# Substitutions in a minibinder against a streptococcal DUF6287 protein

The starting design was a 93-residue minibinder modelled against a DUF6287 domain-containing protein from Streptococcus, whose sequence here may be just one domain. All structures and effects on binding described below came from computation, and none was measured.

Target sequence: MDINAIKNGDFSSIEGKWSNGHGGEDLVFSKDGLIAPEKFKVDLAESEIVNEFLRARYSGPSFGVFIQFIPAGVRIPDETSMDGLISDASDISKDRILYRASFPVHNKPEQFLYRVD

Starting binder: MIKFYRGNFFVEVDPNDEDALKEFVIDIFRFLGNKEIVEKVKSMSKEEFREWIKKDPAKETDDPDIKLVLQAFQRAENDGDDDYILMSEVLKQ

The predicted pose of the binder on its target:
Amino acid sequence: MDINAIKNGDFSSIEGKWSNGHGGEDLVFSKDGLIAPEKFKVDLAESEIVNEFLRARYSGPSFGVFIQFIPAGVRIPDETSMDGLISDASDISKDRILYRASFPVHNKPEQFLYRVD
Amino acid sequence: MIKFYRGNFFVEVDPNDEDALKEFVIDIFRFLGNKEIVEKVKSMSKEEFREWIKKDPAKETDDPDIKLVLQAFQRAENDGDDDYILMSEVLKQ
């Protein structure tokens, strides 16, 4: 996963299908961006590289959240929430994608999308 | 109109447009990874969906912002209160 290339509009490093395997929505990328789901897009206009991962907006016609592109070897930092410390529960050895609304979910391994094709 | 803007998350849905509301609910629960709720809602008639929204759709998620939005839809269906506006600054985290 090449987050600098993605930030500049080149999605080649993440081309293909990404899934969490738990009934969540699969993402399909081409080299030029998100192609499925068709109603949604990745908006790079205010994207940032933070903590060595890329944060961008994922938006459809009626709602939007942040989407995080996290390279293999990069750990999502711990966060404090009302329920205690939220630690990265993903397979850190792999490239992964995680949505972010206002509530952190990176302690839930089933929320991470991994390349499947 | 229901408008919710807080930090990383935004929603704009007209609760009186029942097709748009059902589509939103399907999309949001697909995003949350709750396939059971997605299939259940997709199979509902308009009347069944209206009754489902009136109950407690917010119980199906732990996301606090999505809970607030679903509760606004619930109030719109039960009480006819079809305006809800939350605007908030981006959280620093």
């Amino acid at each position: 996963m090449d987050i600098n290339a993605i930030k500049n509009g080149d999605f080649s490093s993440i081309e293909g299908k990404w899934s969490n395997g738990h009934g969540g929505e699969d993402l399909v990328f081409s080299k030029d961006g998100l192609i499925a789901p068709e109603k949604f897009k990745v908006d790079l206009a205010e994207s940032e590289i933070v903590n060595e991962f890329l944060r961008a907006r994922y938006s459809g016609p009626s709602f939007g959240v942040f989407i995080q592109f996290i390279p293999a070897g990069v750990r999502i930092p711990d966060e404090t929430s009302m329920d205690g410390l939220i630690s990265d529960a993903s397979d850190i050895s792999k490239d992964r994608i995680l949505y972010r609304a206002s509530f952190p979910v990176h302690n839930k391994p089933e929320q991470f999308l991994y390349r499947v094709d | 109109m229901i408008k919710f803007y807080r930090g990383n998350f935004f929603v704009e849905v007209d609760p009186n447009d029942e097709d748009a509301l059902k589509e939103f609910v399907i999309d949001i629960f697909r995003f949350l990874g709750n396939k059971e709720i997605v299939e259940k809602v997709k199979s509902m008639s308009k009347e069944e969906f209206r009754e489902w929204i009136k109950k407690d759709p917010a119980k199906e998620t732990d996301d606090p912002d999505i809970k607030l939005v679903l509760q606004a839809f619930q109030r719109a269906e039960n009480d006819g209160d079809d305006d809800y506006i939350l605007m908030s600054e981006v959280l620093k985290q």

The binder laid its second strand alongside the target, with Asn8 (in the preceding loop), Phe10 and Glu12 making backbone hydrogen bonds to target Phe66, Gly64 and Ser62, respectively. Its first helix brought Phe24, Ile28 and Phe31 against target Phe63. On that same helix, Glu23 and Asp27 formed salt bridges with target Lys39, and Arg30 with target Glu25. Farther along, binder Pro64 and Asp65 met the target loop carrying Ser102 and Phe103.

Every substitution below is in the binder. Each mutant was built on and compared with the working design, meaning the best one up to that point.

## 1. F31D

F31D was predicted to diminish binding. Binder Phe31, on helix 1, had rested against target Phe63, Val65 and Tyr99, and with aspartate there the binder could not be placed reliably. A short, charged side chain probably could neither fill that hydrophobic patch nor make up for the water it would lose on burial. Phe31 stayed.

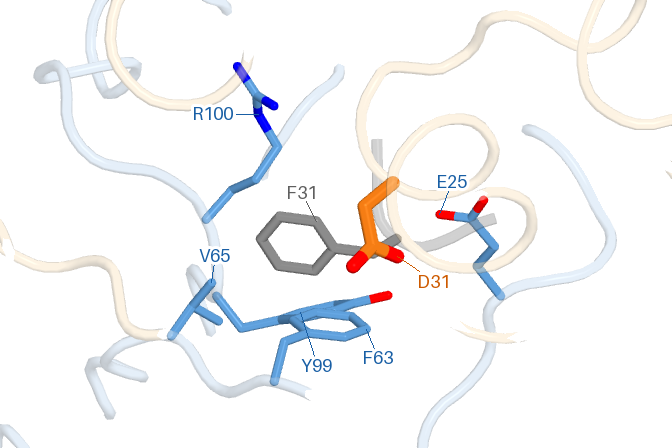
F31D near target Phe63, Val65 and Tyr99, with the old side chain in gray, the new one in orange and target residues in blue. Dashes in these pictures mark polar contacts in a single prediction; the discussion ignores those that don't recur across predictions.

## 2. K35R

K35R left predicted binding about the same. Lysine at this helix 2 position lay against target Gly23, and so did arginine. Both are long and positively charged, and neither had a salt bridge to the target, so the exchange apparently offered nothing new. It was not kept.

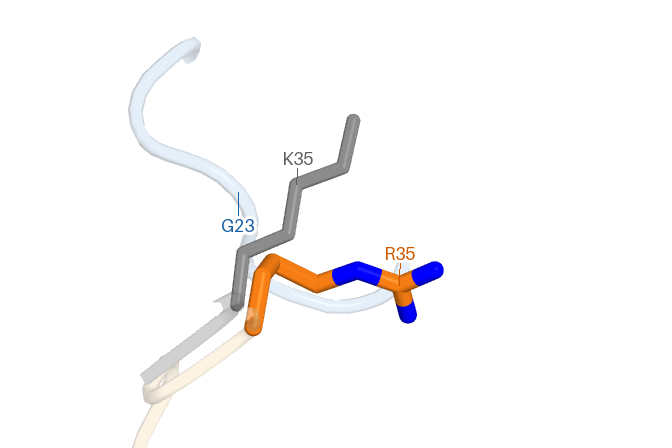
K35R beside target Gly23.

## 3. R30Q/L32I/D63Q

R30Q/L32I/D63Q scored about level with the working design. On helix 1, Gln30 still touched target Glu25 but lacked arginine's salt bridge. Binder Leu32 had only grazed target Gln111, and the loop residue Asp63 had brushed target Ala101, Ser102 and Phe103; their replacements made no consistent contact. The salt bridge may have been worth little, although opposing effects could have cancelled. None of these substitutions was retained.

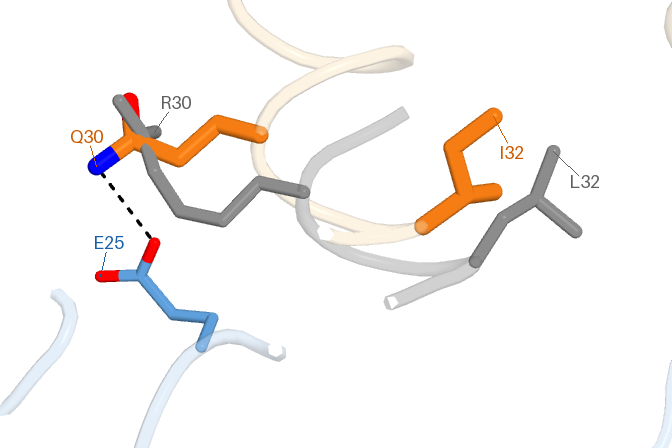
R30Q and L32I, shown with target Glu25.

## 4. N8G

N8G was predicted to bind far more tightly and became the working design. Binder Asn8, just before strand 2, had leaned on target Phe66 and Ala101 and hydrogen-bonded to the backbone of both. Gly8 instead used its own backbone to bond to target Arg57 and the backbone of Ala101.

Glycine can adopt backbone angles that are difficult for other residues, which may have let this loop settle more comfortably against the target. The contacts alone did not explain so large a gain, since others disappeared: binder Phe9 left target Val65, Phe10 left target Ser59, and Arg30 lost its salt bridge to target Glu25.

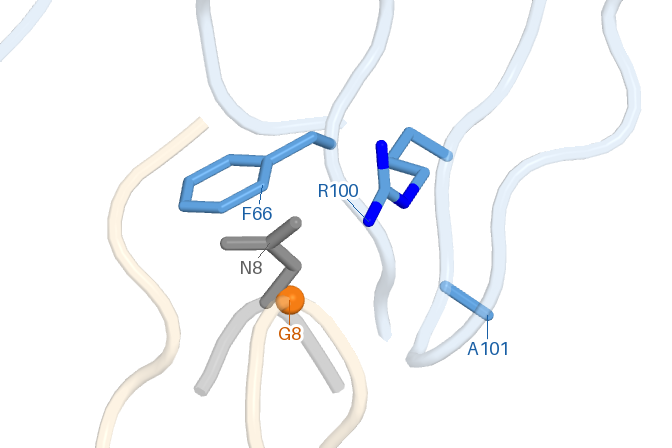
N8G alongside target Phe66, Arg100 and Ala101.

## 5. E12R/E23D/F24I/K92Y

E12R/E23D/F24I/K92Y was expected to hurt, and the binder shifted on the target. On strand 2, Arg12 kept the backbone bond to target Ser62 and added a bond to the backbone of Gly60. Near the binder's end, Tyr92 gained contact with target Arg55 and Phe66.

Helix 1, however, loosened its hold. The shorter Asp23 no longer reached target Lys39, binder Asp27 also lost its salt bridge there, and Ile24 gave up phenylalanine's contact with target Phe63. These losses plausibly outweighed the gains, but no single substitution could be blamed. The set was dropped.

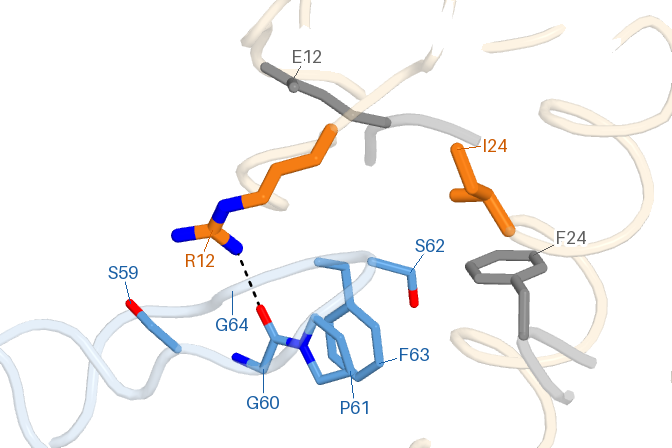
E12R and F24I beside the target stretch from Ser59 to Gly64.

## 6. F9K/E12D/F31H/K35E

F9K/E12D/F31H/K35E scored far below the working design and was discarded. No dependable binding arrangement emerged. Previously, binder Phe9 had touched target Ala101, Glu12 had paired with the backbone of target Ser62, Phe31 had covered the hydrophobic patch, and Lys35 had met target Gly23. Replacing two interface phenylalanines with charged or polar residues was a likely cause, in line with F31D, though the other substitutions may have contributed.

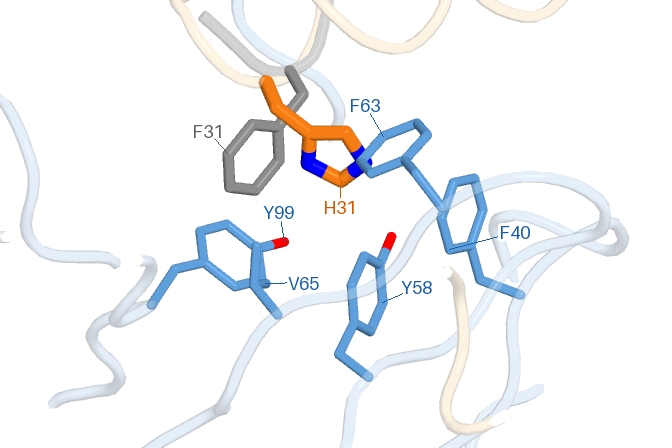
F31H, overlaid on the earlier design's pose, near target Phe40, Tyr58, Phe63, Val65 and Tyr99.

## 7. F10Y/I28L

F10Y/I28L was predicted to boost binding, and both substitutions were carried forward. Like phenylalanine, Tyr10 on strand 2 lay against target Phe63 and Gly64 and kept the backbone bond to Gly64. Leu28 on helix 1 touched target Phe63, as isoleucine had. With the partners unchanged, a subtly better fit around that ring was a reasonable guess, but the benefit could not be assigned to either substitution.

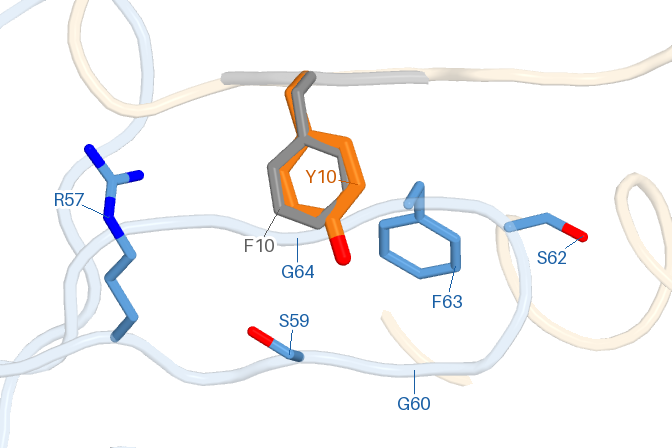
F10Y with target Arg57, Ser59, Phe63 and Gly64.

## 8. D82Y

D82Y made no appreciable difference to predicted binding. This binder loop position had no lasting contact with the target as either aspartate or tyrosine, so the added ring presumably had nothing to engage. Asp82 remained.

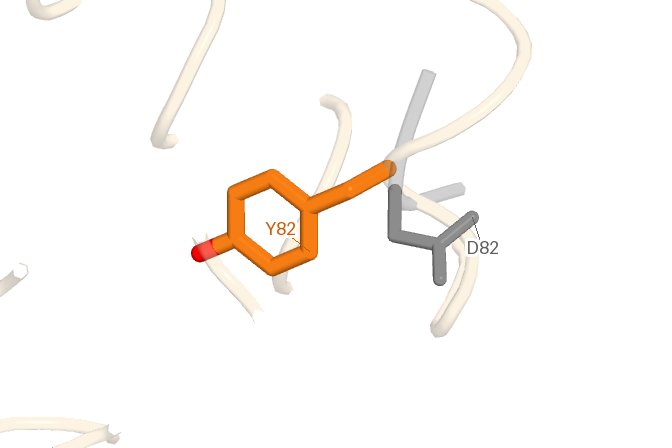
D82Y, with no target residue near enough to be drawn.

## 9. V11L/D27Y

V11L/D27Y was expected to hurt badly, and the resulting complex was too uncertain to interpret. Binder Val11, on strand 2, had only skimmed target Ser62 and Phe63, whereas Asp27 on helix 1 had formed a salt bridge with target Lys39. Tyrosine removed that charge and added considerable bulk, while leucine is less suited to a strand than valine. Either could have disturbed the fit, and neither was kept.

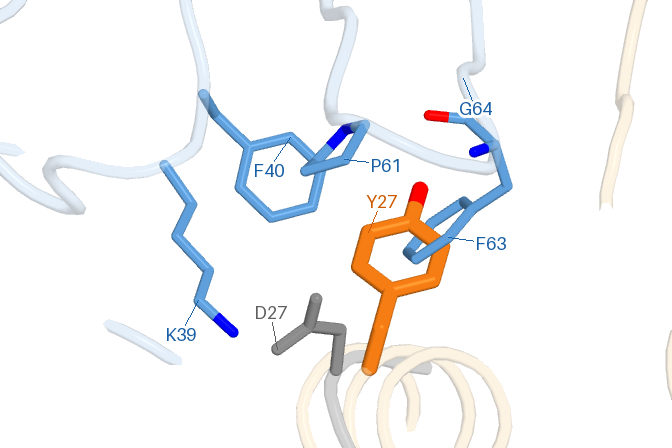
D27Y, overlaid on the earlier design's pose, near target Lys39, Phe40 and Phe63.

## 10. F4I/R6Y/P57I/I85V

F4I/R6Y/P57I/I85V scored above the working design and replaced it. None of the new side chains, spread over strand 1, helix 3 and strand 3, made regular contact with the target. Binder Arg6's backbone bond to target Ser102 was actually lost, as was the bond from binder Asp65 to that serine.

The gains appeared on strand 2, where Phe9 now rested on target Phe63 and Val65, and Tyr10 hydrogen-bonded to target Ser59. Changes within the binder may have seated this strand better, though which substitution mattered was unresolved.

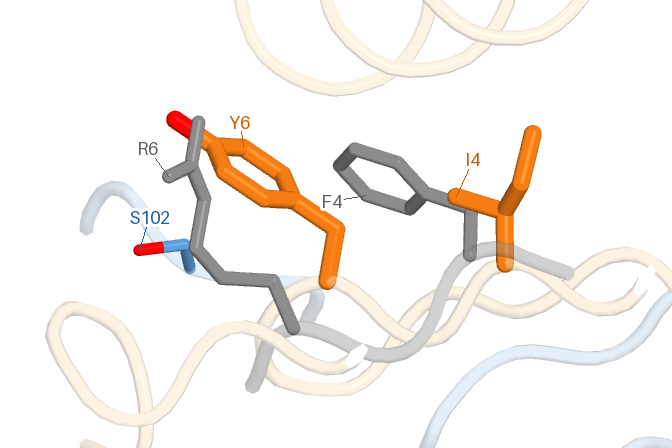
R6Y and F4I, shown with target Ser102.

## 11. F9D

F9D was predicted to diminish binding sharply. Binder Phe9 had been nestled against target Phe63, Val65 and Ala101, and the aspartate mutant found no credible placement. Together with the earlier mutant containing F9K, this suggested that the nonpolar surface accepts neither charge well. Aspartate is also a poor strand former, which may have compounded the problem. Phe9 was retained.

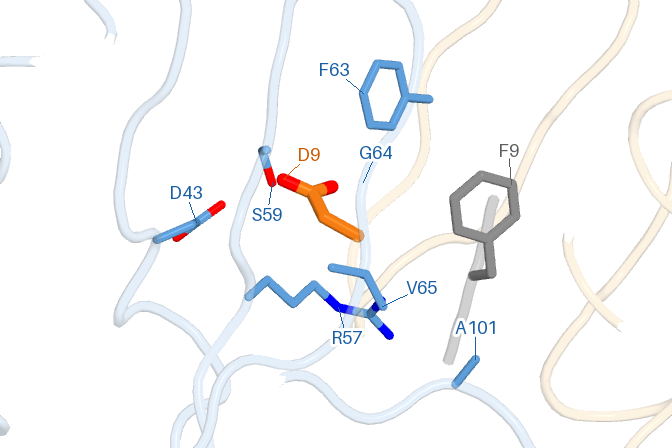
F9D, overlaid on the earlier design's pose, near target Phe63, Val65 and Ala101.

## 12. G8W/Y10N/V11Y

G8W/Y10N/V11Y was predicted to bind far more weakly and was set aside. Trp8 lay against target Phe66 and Ala101 but lacked the backbone bond to Phe66 that Gly8 had by then acquired. Asn10 bonded to target Arg57 and Gly64, yet lost tyrosine's contact with target Phe63 and its bond to Ser59. Tyr11 leaned on target Ser62, while binder Glu12 lost its backbone bond to that residue.

The strand pairing thus frayed at both ends, and the new side-chain contacts apparently could not compensate. The share due to each substitution was unknown.

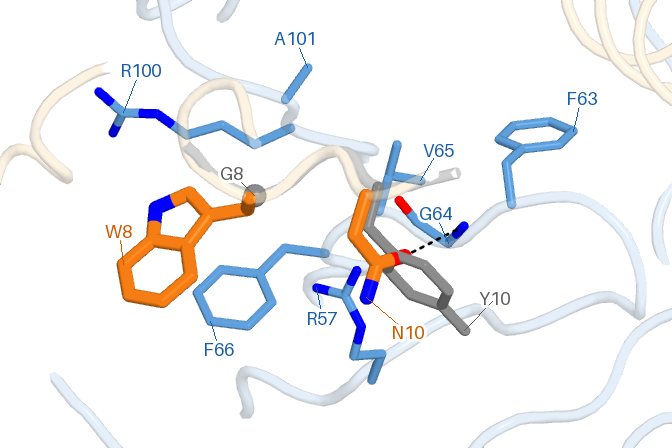
G8W and Y10N with target Arg57, Phe63, Gly64, Phe66 and Ala101.

## 13. R30N

R30N scored roughly the same as the working design and was not adopted. Binder Arg30 was by now touching target Glu25 without a salt bridge, and asparagine preserved the contact. As with the earlier glutamine, a neutral polar residue seemed sufficient at this spot on helix 1.

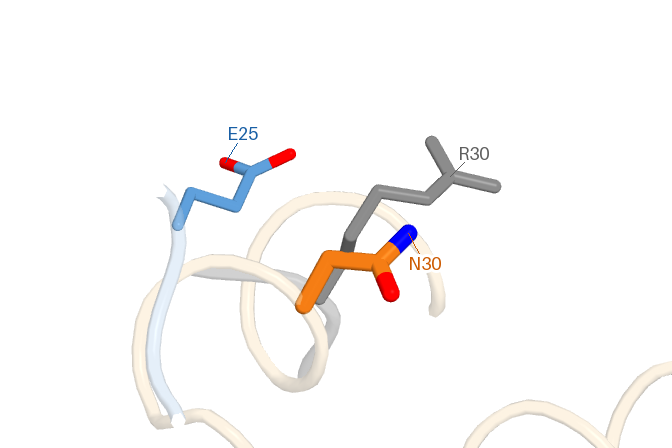
R30N beside target Glu25.

## 14. Y6R/I37V/F49L

Y6R/I37V/F49L was expected to help, and it became the working design. The restored Arg6 on strand 1 made only glancing contact with target Ser102 and Phe103, while Val37 on helix 2 and Leu49 on helix 3 stayed off the interface. These contacts did not account for the gain. The return to arginine did caution against crediting R6Y for the success of mutant 10, since a substitution can simply ride along with useful ones.

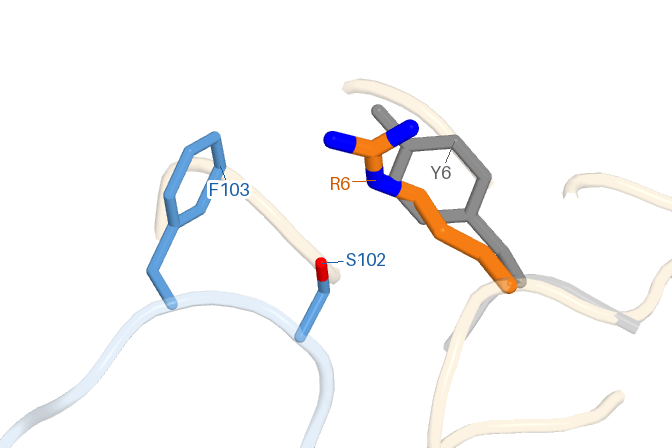
Y6R near target Ser102 and Phe103.

## 15. M87E

M87E scored below the working design, so Met87 stayed. Neither residue at this strand 3 position engaged the target, but contacts changed elsewhere. Binder Arg6 and Asp65 gained bonds to target Ser102, while Tyr10 lost its bond to target Ser59 and Asp65 its bond to the backbone of target Phe103. Binder Arg30 also came close to the like-charged target Lys39. The new charge may have altered the binder's own packing and so its seating.

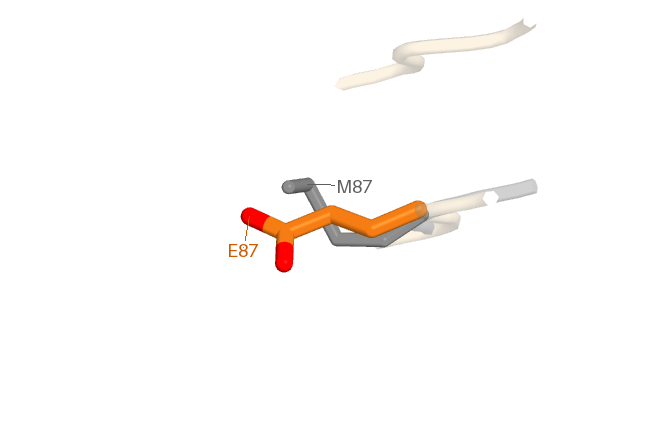
M87E, which has no target residue close enough to show.

## 16. R6M/G7K/E12M/F24L

R6M/G7K/E12M/F24L was predicted to diminish binding greatly and was not carried forward. Met6 remained marginal to the interface, Lys7 gained a backbone bond to target Ser102, and Met12 preserved the pairing with target Ser62. Leu24 still touched that serine but no longer reached target Phe63. Binder Tyr10 also traded its bond to target Ser59 for one to the backbone of Gly60, and Phe31 lost contact with target Tyr58.

Both mutants with an aliphatic residue at binder position 24 had lost its contact with target Phe63 and fared worse. That suggested a need for the ring, although neither tested it alone.

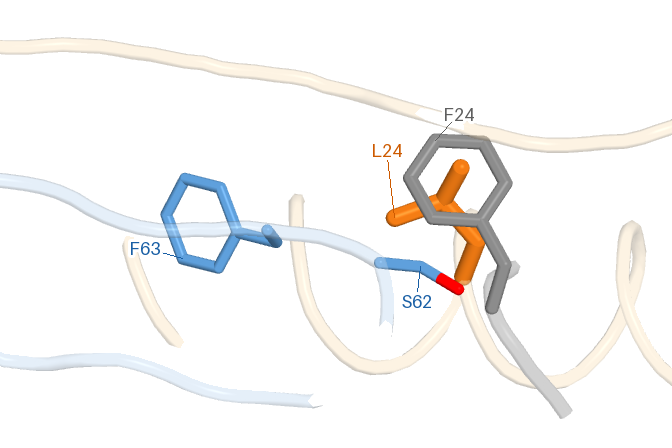
F24L beside target Ser62 and Phe63.

## 17. E77M

E77M was predicted to bind more tightly and was taken into the working design. Position 77, on helix 4, had no persistent target contact before or after, so the interface offered no explanation. Methionine suits helices and removes a negative charge, which might have steadied the binder's fold.

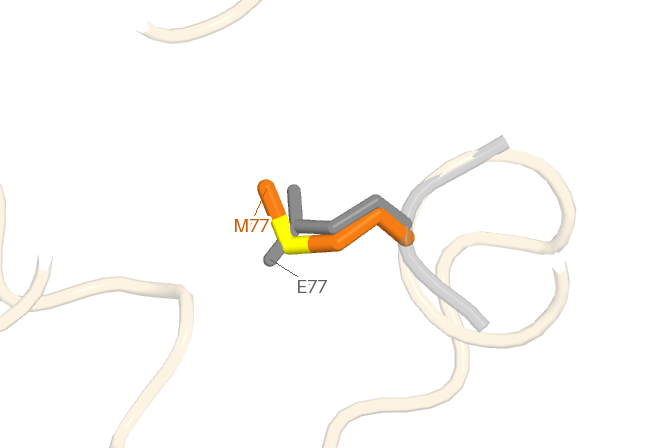
E77M, with no target residue within drawing range.

## 18. Y10M

Y10M was expected to hurt, and Tyr10 was kept. Methionine maintained contact with target Arg57 and the backbone bond to Gly64, but lost the contact with target Phe63 and the hydrogen bond to Ser59. Binder Gly8 also lost its backbone bond to target Ala101, and Asp27 drew back from target Lys39. A flexible hydrophobic chain seemed a poor substitute for a flat ring tipped with a hydroxyl.

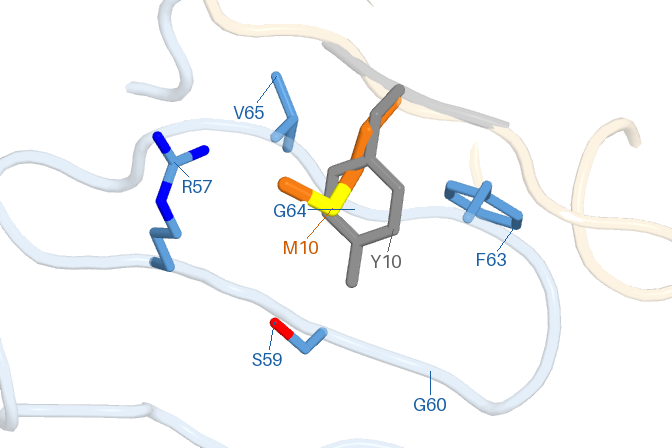
Y10M with target Arg57, Ser59, Phe63 and Gly64.

## The final design and what the target wants

The best design was mutant 17, carrying F4I/N8G/F10Y/I28L/I37V/F49L/P57I/E77M/I85V. It was predicted to bind far more tightly than the starting design, with a confidently modelled interface.

Final binder: MIKIYRGGFYVEVDPNDEDALKEFVIDLFRFLGNKEVVEKVKSMSKEELREWIKKDIAKETDDPDIKLVLQAFQRAMNDGDDDYVLMSEVLKQ

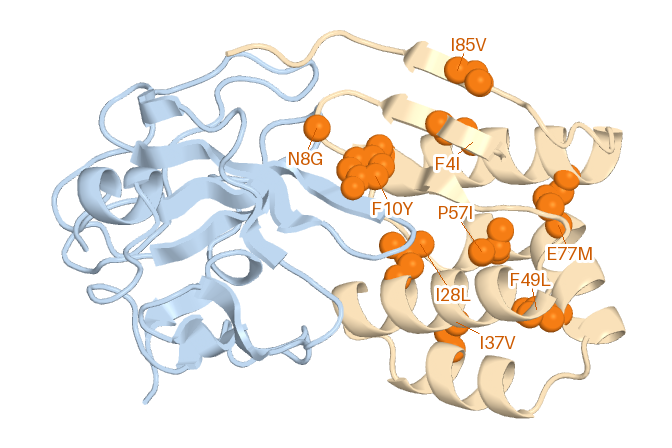
The final complex, with the target in pale blue, the binder in pale orange and side chains that differ from the start as orange spheres.

The predictions favored a binder whose backbone paired with target Ser62, Gly64, Phe66 and Ala101, with glycine at binder position 8 leading into the strand. Around target Phe63 they favored a hydrophobic cluster of binder Phe9, Tyr10, Phe24, Leu28 and Phe31, with Tyr10 also bonding to target Ser59. Single substitutions supported the rings at positions 9, 10 and 31, while the evidence for 24 and 28 came only from combinations.

At the rim, the favored design kept acidic Glu23 and Asp27 facing target Lys39 and Asp65 bonding to the loop at target Ser102 and Phe103, though none was tested alone. Binder positions 30, 35 and 82 tolerated the single substitutions tried, while distant positions such as 77 and 87 could still matter. The predictions argued against charge at binder positions 9, 31 and 87, against giving up the rings around target Phe63, and against adding bulky side chains at the expense of the backbone pairing.